Mutations in a helical minibinder against RsfS

The starting design was a 70-residue, three-helix minibinder that lay with its first and third helices against the bacterial ribosomal silencing factor RsfS. All structures described here, and every judgment of whether a mutation helped or hurt binding, were computed rather than measured.

Target sequence: MAQKILPSKLRDLVSSSLDELKAVDPVTINVKKLSSFTDYMIIASGTSNRHIQSIGKKVLEDLKAKNIKPLGLEGEGSEEWVLIDAGDVVLHLMSASARAFYDLESLWDPELIR

Starting binder: MSKSVEEYRIEIYRRFISGLASGDPKKAAEELLEILEEIIEDLGDEDSKEVKLLIVLAIVFFKYFERLAQ

The two are predicted to dock like this:
């Protein structure tokens, strides 16, 4: 039962980890009505590769401290984009330039949501 | 017919959103792999930061669904 945290509490846990390490411009999107797999998507930036990696490490440590094992990790060591899939919350950590290019927030464009 | 980086980005997003909605991660992964392969064939010889970022986008979304399909 240790991994059955409420989605909103998992969202807050990850957001707290981001805030502690000064992640830049975190945005939380409730995707429960759009996704069969997750409730929240959090997008945030780091100011350097080292900062992105430090934020990601902190998030993983805070999840582990609550006995929450991530379902997936992508882009470890990446300079531009790290994804941490915590189940009901998916975190995207990006450089500012990658974030501007990818523009994941535009996923709410009605032409994409059908 | 060749597509632009922007057109491919939109197609990747359509496949990602469709995959999230469908609840069928295996099919979503297959569709994202298909567009990834198309991008590489169409734009892979370009020495362009935008093309490299586009390929990374497709890979990240593909791997997300591939993991869910297991």
């Amino acid at each position: 039962m240790a991994q059955k945290i409420l989605p909103s509490k998992l969202r807050d846990l990850v957001s707290s980890s981001l805030d502690e390490l000064k992640a830049v411009d975190p945005v939380t999107i409730n995707v429960k009505k759009l996704s069969s797999f997750t409730d929240y998507m959090i997008i945030a930036s780091g100011t350097s590769n080292r900062h992105i990696q430090s934020i990601g490490k902190k998030v993983l440590e805070d999840l582990k401290a609550k006995n929450i094992k991530p379902l997936g990790l992508e882009g470890e060591g990446s300079e531009e984009w790290v994804l941490i899939d915590a189940g009901d919350v998916v975190l995207h950590l990006m450089s500012a330039s990658a974030r501007a290019f990818y523009d994941l927030e535009s996923l709410w464009d009605p032409e994409l949501i059908r | 017919m060749s597509k632009s980086v922007e057109e491919y980005r939109i197609e990747i997003y359509r496949r990602f959103i469709s995959g999230l909605a469908s609840g069928d991660p295996k099919k979503a992964a297959e569709e994202l792999l298909e567009i990834l392969e198309e991008i590489i064939e169409d734009l892979g010889d370009e020495d362009s930061k935008e093309v490299k970022l586009l390929i990374v986008l497709a890979i990240v979304f593909f791997k997300y669904f591939e993991r869910l399909a297991q």

Binder helix 1 ran from the target's helical residues Phe101, Tyr102 and Leu107 to its loop at Leu34 to Phe37. Helix 3 crossed target Phe101, Trp81 and a stretch of sheet bearing the acidic Glu74 and Asp85. Helix 2 touched the target only at Phe37.

Round 1 tried K63R+Y64F in helix 3, where Lys63 lay against target Glu74 and Tyr64 against target Asp85 and Val90. The predicted call: worse than the starting design. The variant could not be placed reliably. Removing a hydroxyl beside an acidic residue may have hurt, but the two mutations were not separated.

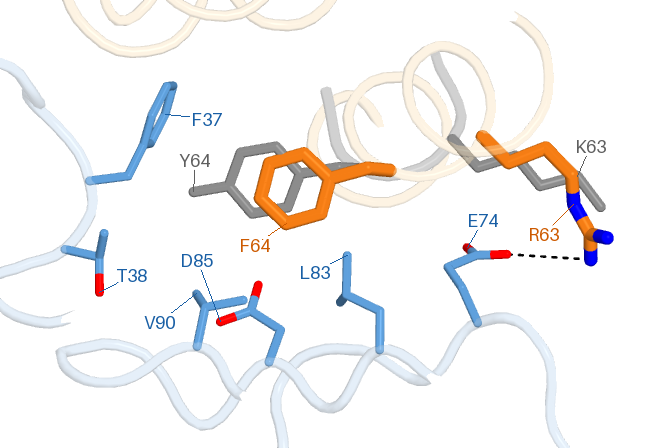
K63R+Y64F near target Glu74, Asp85 and Val90, with old side chains gray, new ones orange and target residues blue. Only one of the repeated predictions is pictured each time, with dashes for its possible hydrogen bonds; the discussion ignores those that don't recur across predictions.

In round 2 the binder was altered by F16W+A21L in helix 1. Phe16 had touched target Met41 and Leu107, while the Ala21 backbone hydrogen-bonded to target Leu34 and Ser36. The predicted grip was loosened, and no dependable binding arrangement emerged. Both replacements were larger, so crowding was a possible cause.

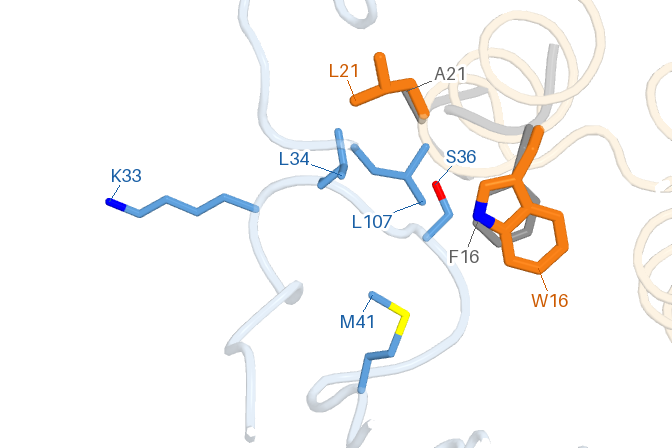
F16W+A21L beside target Leu34, Ser36, Met41 and Leu107.

Round 3 made L20K+A21Y, where binder Leu20 rested on target Ser35 and, like Ala21, bonded through its backbone to target Ser36. Against the incumbent, the best design so far, the computed outcome was a loss. The geometry was uncertain, but charge and bulk may both suit this close approach to the loop poorly.

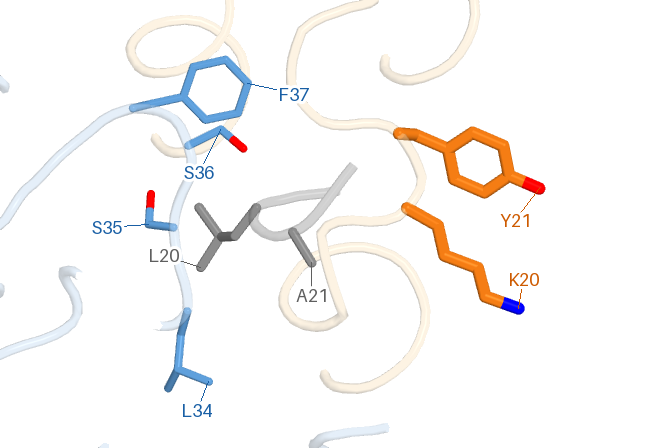
L20K+A21Y, overlaid on the earlier design's pose, with target Leu34 to Phe37.

Round 4 concerned Leu54 in helix 3, which only grazed target Phe101. Introducing L54Y gave looser predicted binding and no trustworthy placement. So marginal a contact did not explain the loss.

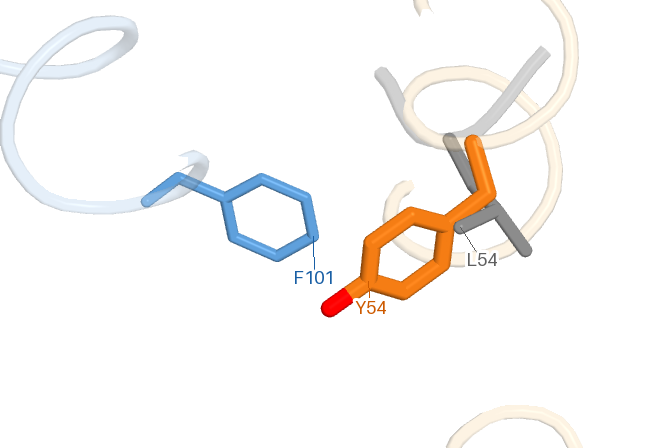
L54Y near target Phe101.

Round 5 tested F16M+L68V, changing the ring against target Met41 and Leu107 and the helix 3 leucine against target Phe37. The variant was expected to bind less avidly than the incumbent. Its position was unresolved, though either smaller side chain might have covered its hydrophobic patch less fully.

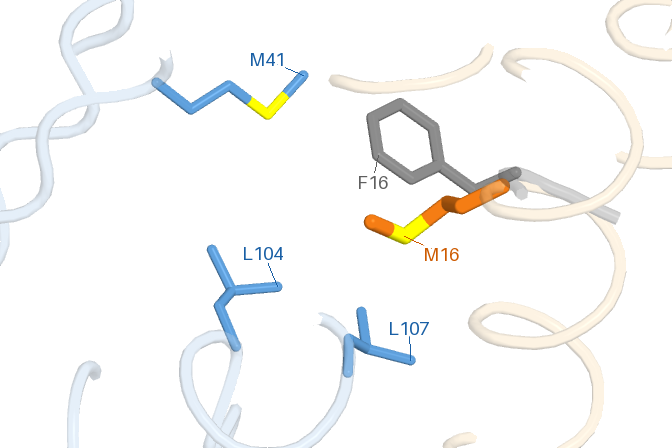
F16M with target Met41, Leu104 and Leu107.

Round 6 made E50M in helix 3, where Glu50 leaned on target Phe101. The computed call: worse. No reliable complex was obtained, leaving it unclear why a more hydrophobic residue fared poorly beside an aromatic ring.

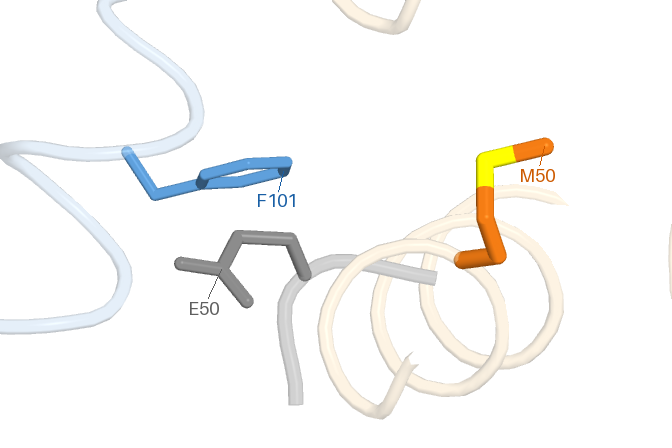
E50M, overlaid on the earlier design's pose, beside target Phe101.

Round 7 altered the binder by R9K+L68I. Arg9 in helix 1 had hydrogen-bonded to the backbone of target Tyr102, and Leu68 had touched target Phe37. The modelled grip tightened, and this became the incumbent. Lys9 bonded to the backbone of target Phe101 and also lay against that residue, while Ile68 stayed on Phe37. Binder Tyr64 gained a hydrogen bond to target Thr38, and binder Arg67 a salt bridge to target Asp85. The pair may have seated both helices better, though neither mutation could be credited alone.

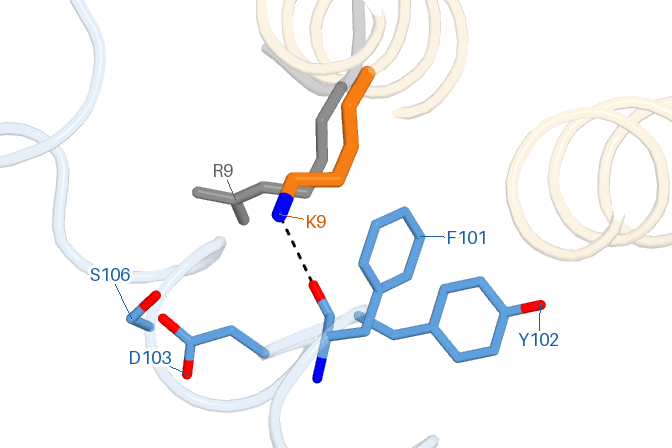
R9K with target Phe101, Tyr102 and Asp103.

Round 8 applied V5M+K9L to two helix 1 residues that both touched target Phe101. Relative to the new incumbent, the predicted outcome was a large loss, with no well-defined binding mode. Leucine cannot supply the lysine's side-chain hydrogen bond, which may have contributed.

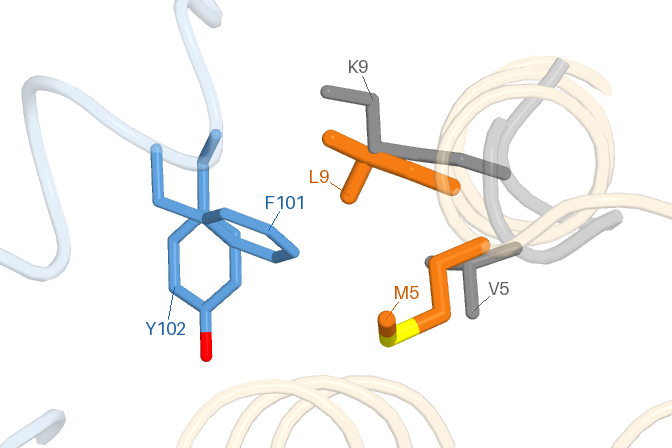
V5M+K9L beside target Phe101 and Tyr102.

Round 9 brought P25A+V60L, where Pro25 in helix 2 met target Phe37 and Val60 in helix 3 met target Trp81. With these introduced, computed binding was looser. Both new residues kept those partners, but binder Lys49 lost a salt bridge to target Glu80 and binder Tyr64 its bond to target Thr38. This suggested a small shift of helix 3.

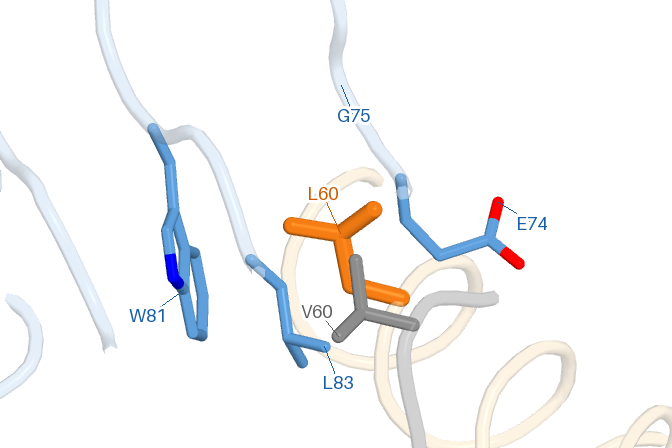
V60L with target Glu74, Gly75, Trp81 and Leu83.

Round 10 tested Y13I+E50D. Tyr13 in helix 1 had bonded to the backbone of target Tyr102 and touched target Leu104 and Leu107, while Glu50 sat on target Phe101. The variant was predicted to bind less avidly than the incumbent and could not be positioned with certainty. Isoleucine's lack of a polar tip and aspartate's shorter reach were both plausible causes.

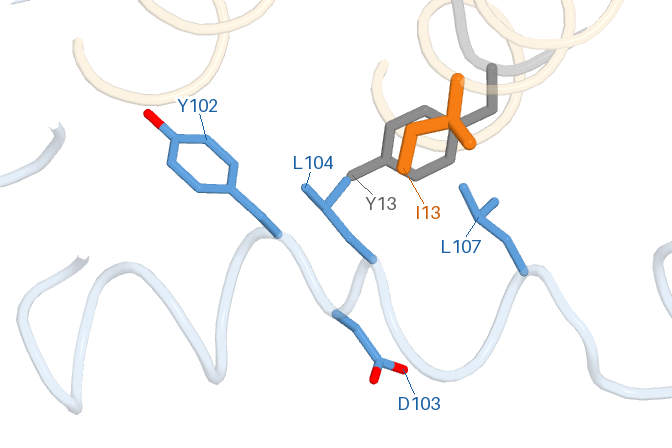
Y13I near target Tyr102, Leu104 and Leu107.

Round 11 changed that same tyrosine alone, with Y13K. The predicted call: better, and the mutation was carried forward. Lys13 hydrogen-bonded to the backbones of target Tyr102 and Asp103 and lay along target Leu107 and Leu112. Binder Arg67 came to rest against target Glu74, although the links to target Thr38 and Asp85 gained in round 7 disappeared. Lysine probably suited the site because its amino group could reach backbone carbonyls while its carbon chain covered the leucines.

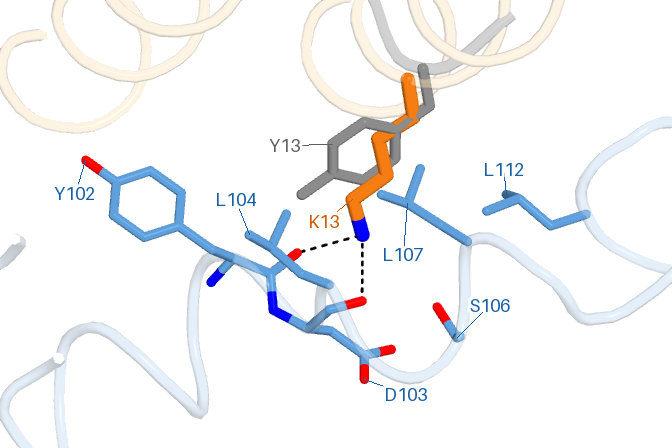
Y13K with target Tyr102, Asp103, Leu107 and Leu112.

In round 12 helix 3 was altered by E50L+L57W, at the glutamate on target Phe101 and the leucine against target Trp81 and Tyr102. The predicted grip was greatly loosened, and no credible placement was found. Tryptophan may have been too big to sit between those rings, although replacing Glu50 alone had already proved unfavorable.

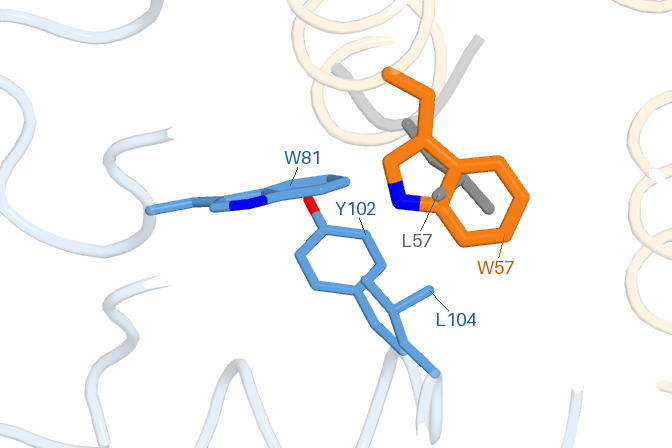
L57W, overlaid on the earlier design's pose, with target Trp81, Tyr102 and Leu104.

Round 13 made L32M in helix 2, at a residue with no lasting target contact. Compared with the incumbent, the computed outcome was a loss. Methionine made no consistent contact either, so the interface offered no explanation; the binder's own packing may have suffered.

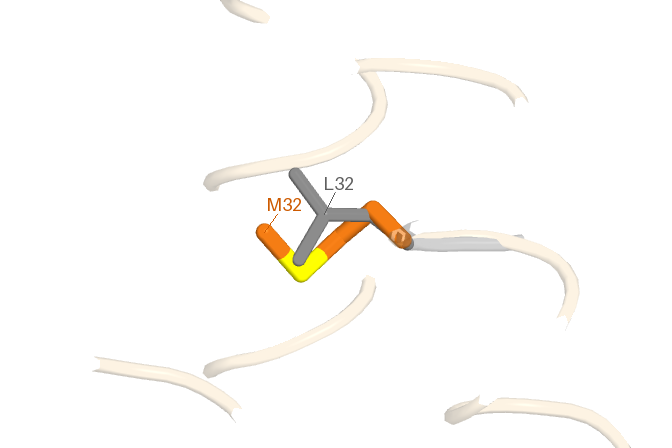
L32M, with no target residue near enough to draw.

Round 14 combined L20M+P25A. Leu20 had touched target Ser35 and Trp108 and bonded through its backbone to target Ser36, and Pro25 had met target Phe37. Introducing the pair gave tighter predicted binding, and both were kept. Met20 preserved the leucine's contacts and also reached Phe37, which Ala25 still touched. Binder Phe16 picked up target Trp108, and binder Tyr64 target Val90. Since P25A had also appeared in a losing pair, a closer fit by flexible methionine seemed the likelier cause, but it was never tested alone.

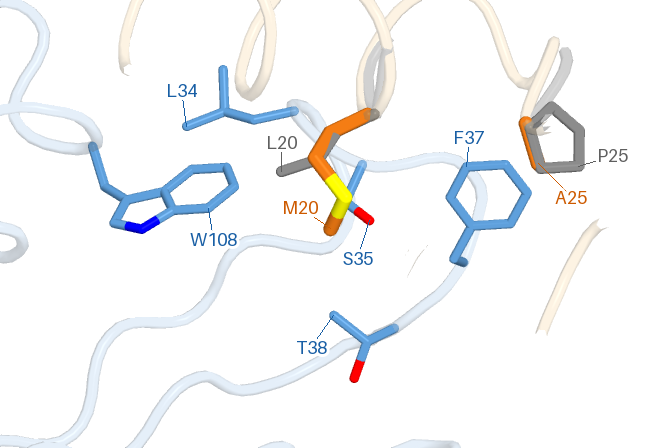
L20M+P25A beside target Ser35, Phe37 and Trp108.

Round 15 tested L57M+V60I in helix 3, where Leu57 contacted target Trp81 and Tyr102, and Val60 target Trp81 and Leu83. The variant was expected to bind more avidly than the incumbent and replaced it. Both residues kept their partners and Ile60 added target Gly75, while binder Arg67 no longer rested against target Glu74. Modest reshaping probably filled the space around Trp81 better.

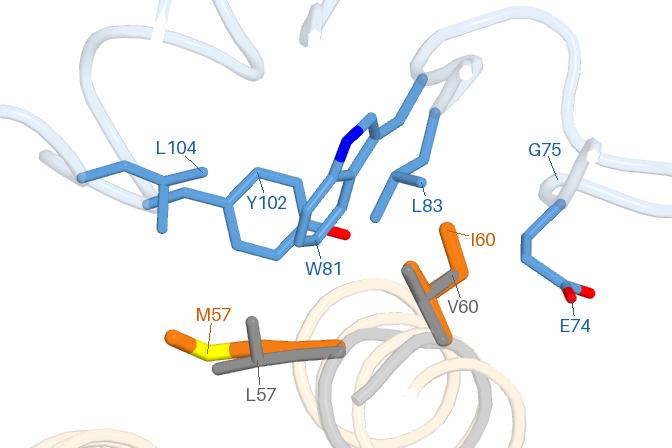
L57M+V60I with target Gly75, Trp81, Leu83 and Tyr102.

Round 16 made K13R+Y64E. Lys13 had bonded to the target backbone at Tyr102 and Asp103, and Tyr64 had covered target Leu83, Asp85 and Val90. The computed call: far worse. Arg13 kept those bonds and added one to target Ser106, but left target Leu112. Glu64 gave up the hydrophobic contacts and put a negative charge beside Asp85, and binder Ile60 also lost Leu83. Repulsion and poorer packing were the likeliest causes, though arginine could not be cleared.

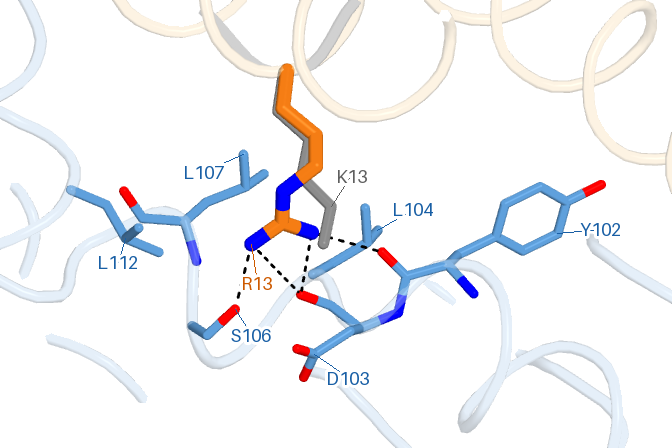
K13R near target Tyr102, Asp103, Ser106 and Leu107.

Round 17 altered the binder by K9F+E50Y, where both old residues touched target Phe101 and Lys9 bonded to its backbone. The modelled grip was loosened. Both rings contacted Phe101, and Phe9 reached target Tyr102, but the hydrogen bond was gone. Binder Val5, Lys13 and Lys49 also lost their respective links to target Phe101, Asp103 and Glu80. Aromatic packing apparently did not repay those losses.

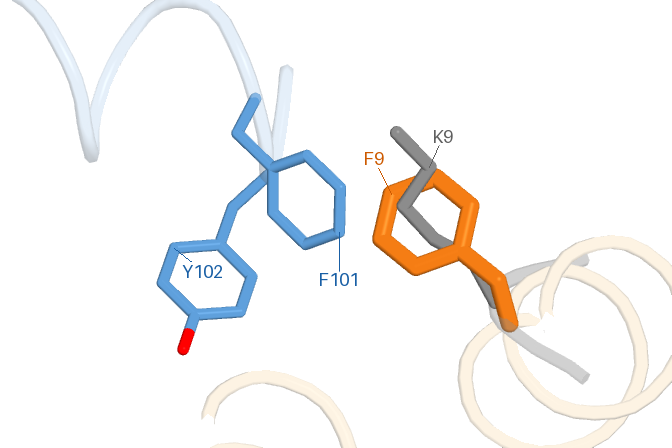
K9F beside target Phe101 and Tyr102.

Round 18 tried R14S+M57V. Arg14 in helix 1 had hydrogen-bonded to the backbone of target Leu112, and Met57 had lain against target Trp81 and Tyr102. Against the incumbent, the predicted outcome was a large loss. Ser14 made no persistent contact, while Val57 kept both partners. Binder Lys9 and Lys13 settled onto target Tyr102 and binder Lys49 bonded to target Ser97, but Lys13 lost its bond to target Asp103. The shorter side chains may have removed an anchor and let the binder shift.

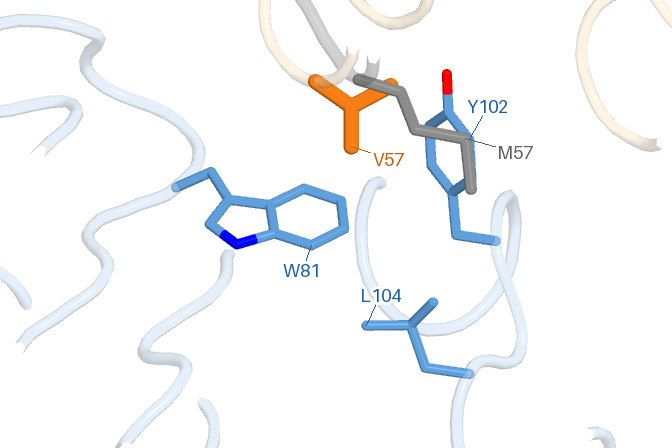
M57V with target Trp81, Tyr102 and Leu104.

The best design overall was that of round 15, carrying R9K+Y13K+L20M+P25A+L57M+V60I+L68I. It was predicted to bind far better than the start, with a confidently modelled interface.

Final binder: MSKSVEEYKIEIKRRFISGMASGDAKKAAEELLEILEEIIEDLGDEDSKEVKLLIVMAIIFFKYFERIAQ

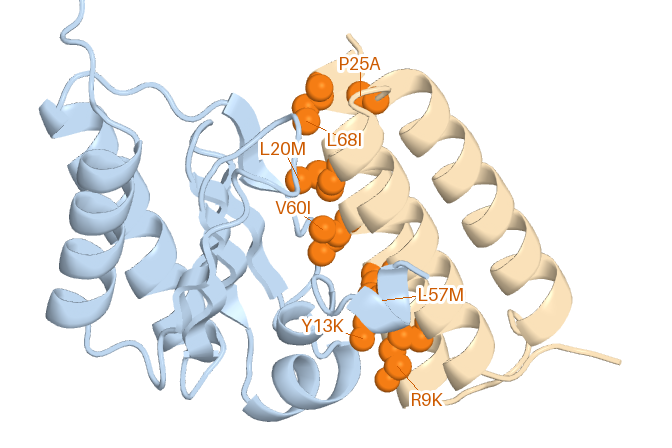
The whole final complex, with the target pale blue, the binder pale orange and side chains that differ from the start as orange spheres.

The predictions favored long hydrogen-bond donors on binder helix 1: lysines at 9 and 13 for the target backbone from Phe101 to Asp103, and arginine at 14 for that of Leu112. Only Y13K was shown to help on its own; the other gains came in pairs. Hydrophobic contact was carried by binder Phe16, Ile17 and Met20 around target Leu107 and Trp108, by binder Met57, Ile60 and Phe61 around target Trp81, and by binder Ala25, Phe65 and Ile68 around target Phe37. Binder Tyr64 covered the sheet, while binder Lys49 and Arg67 paired with the target's acidic residues.

The predictions also favored leaving binder Leu32, Glu50 and Leu54 alone. On the weaker evidence of paired mutations, they argued against nonpolar residues at binder positions 9 and 13, a short side chain at 14, replacing Phe16, charge at 20, bulk at 21, tryptophan or valine at 57, and an acid at 64 facing target Asp85.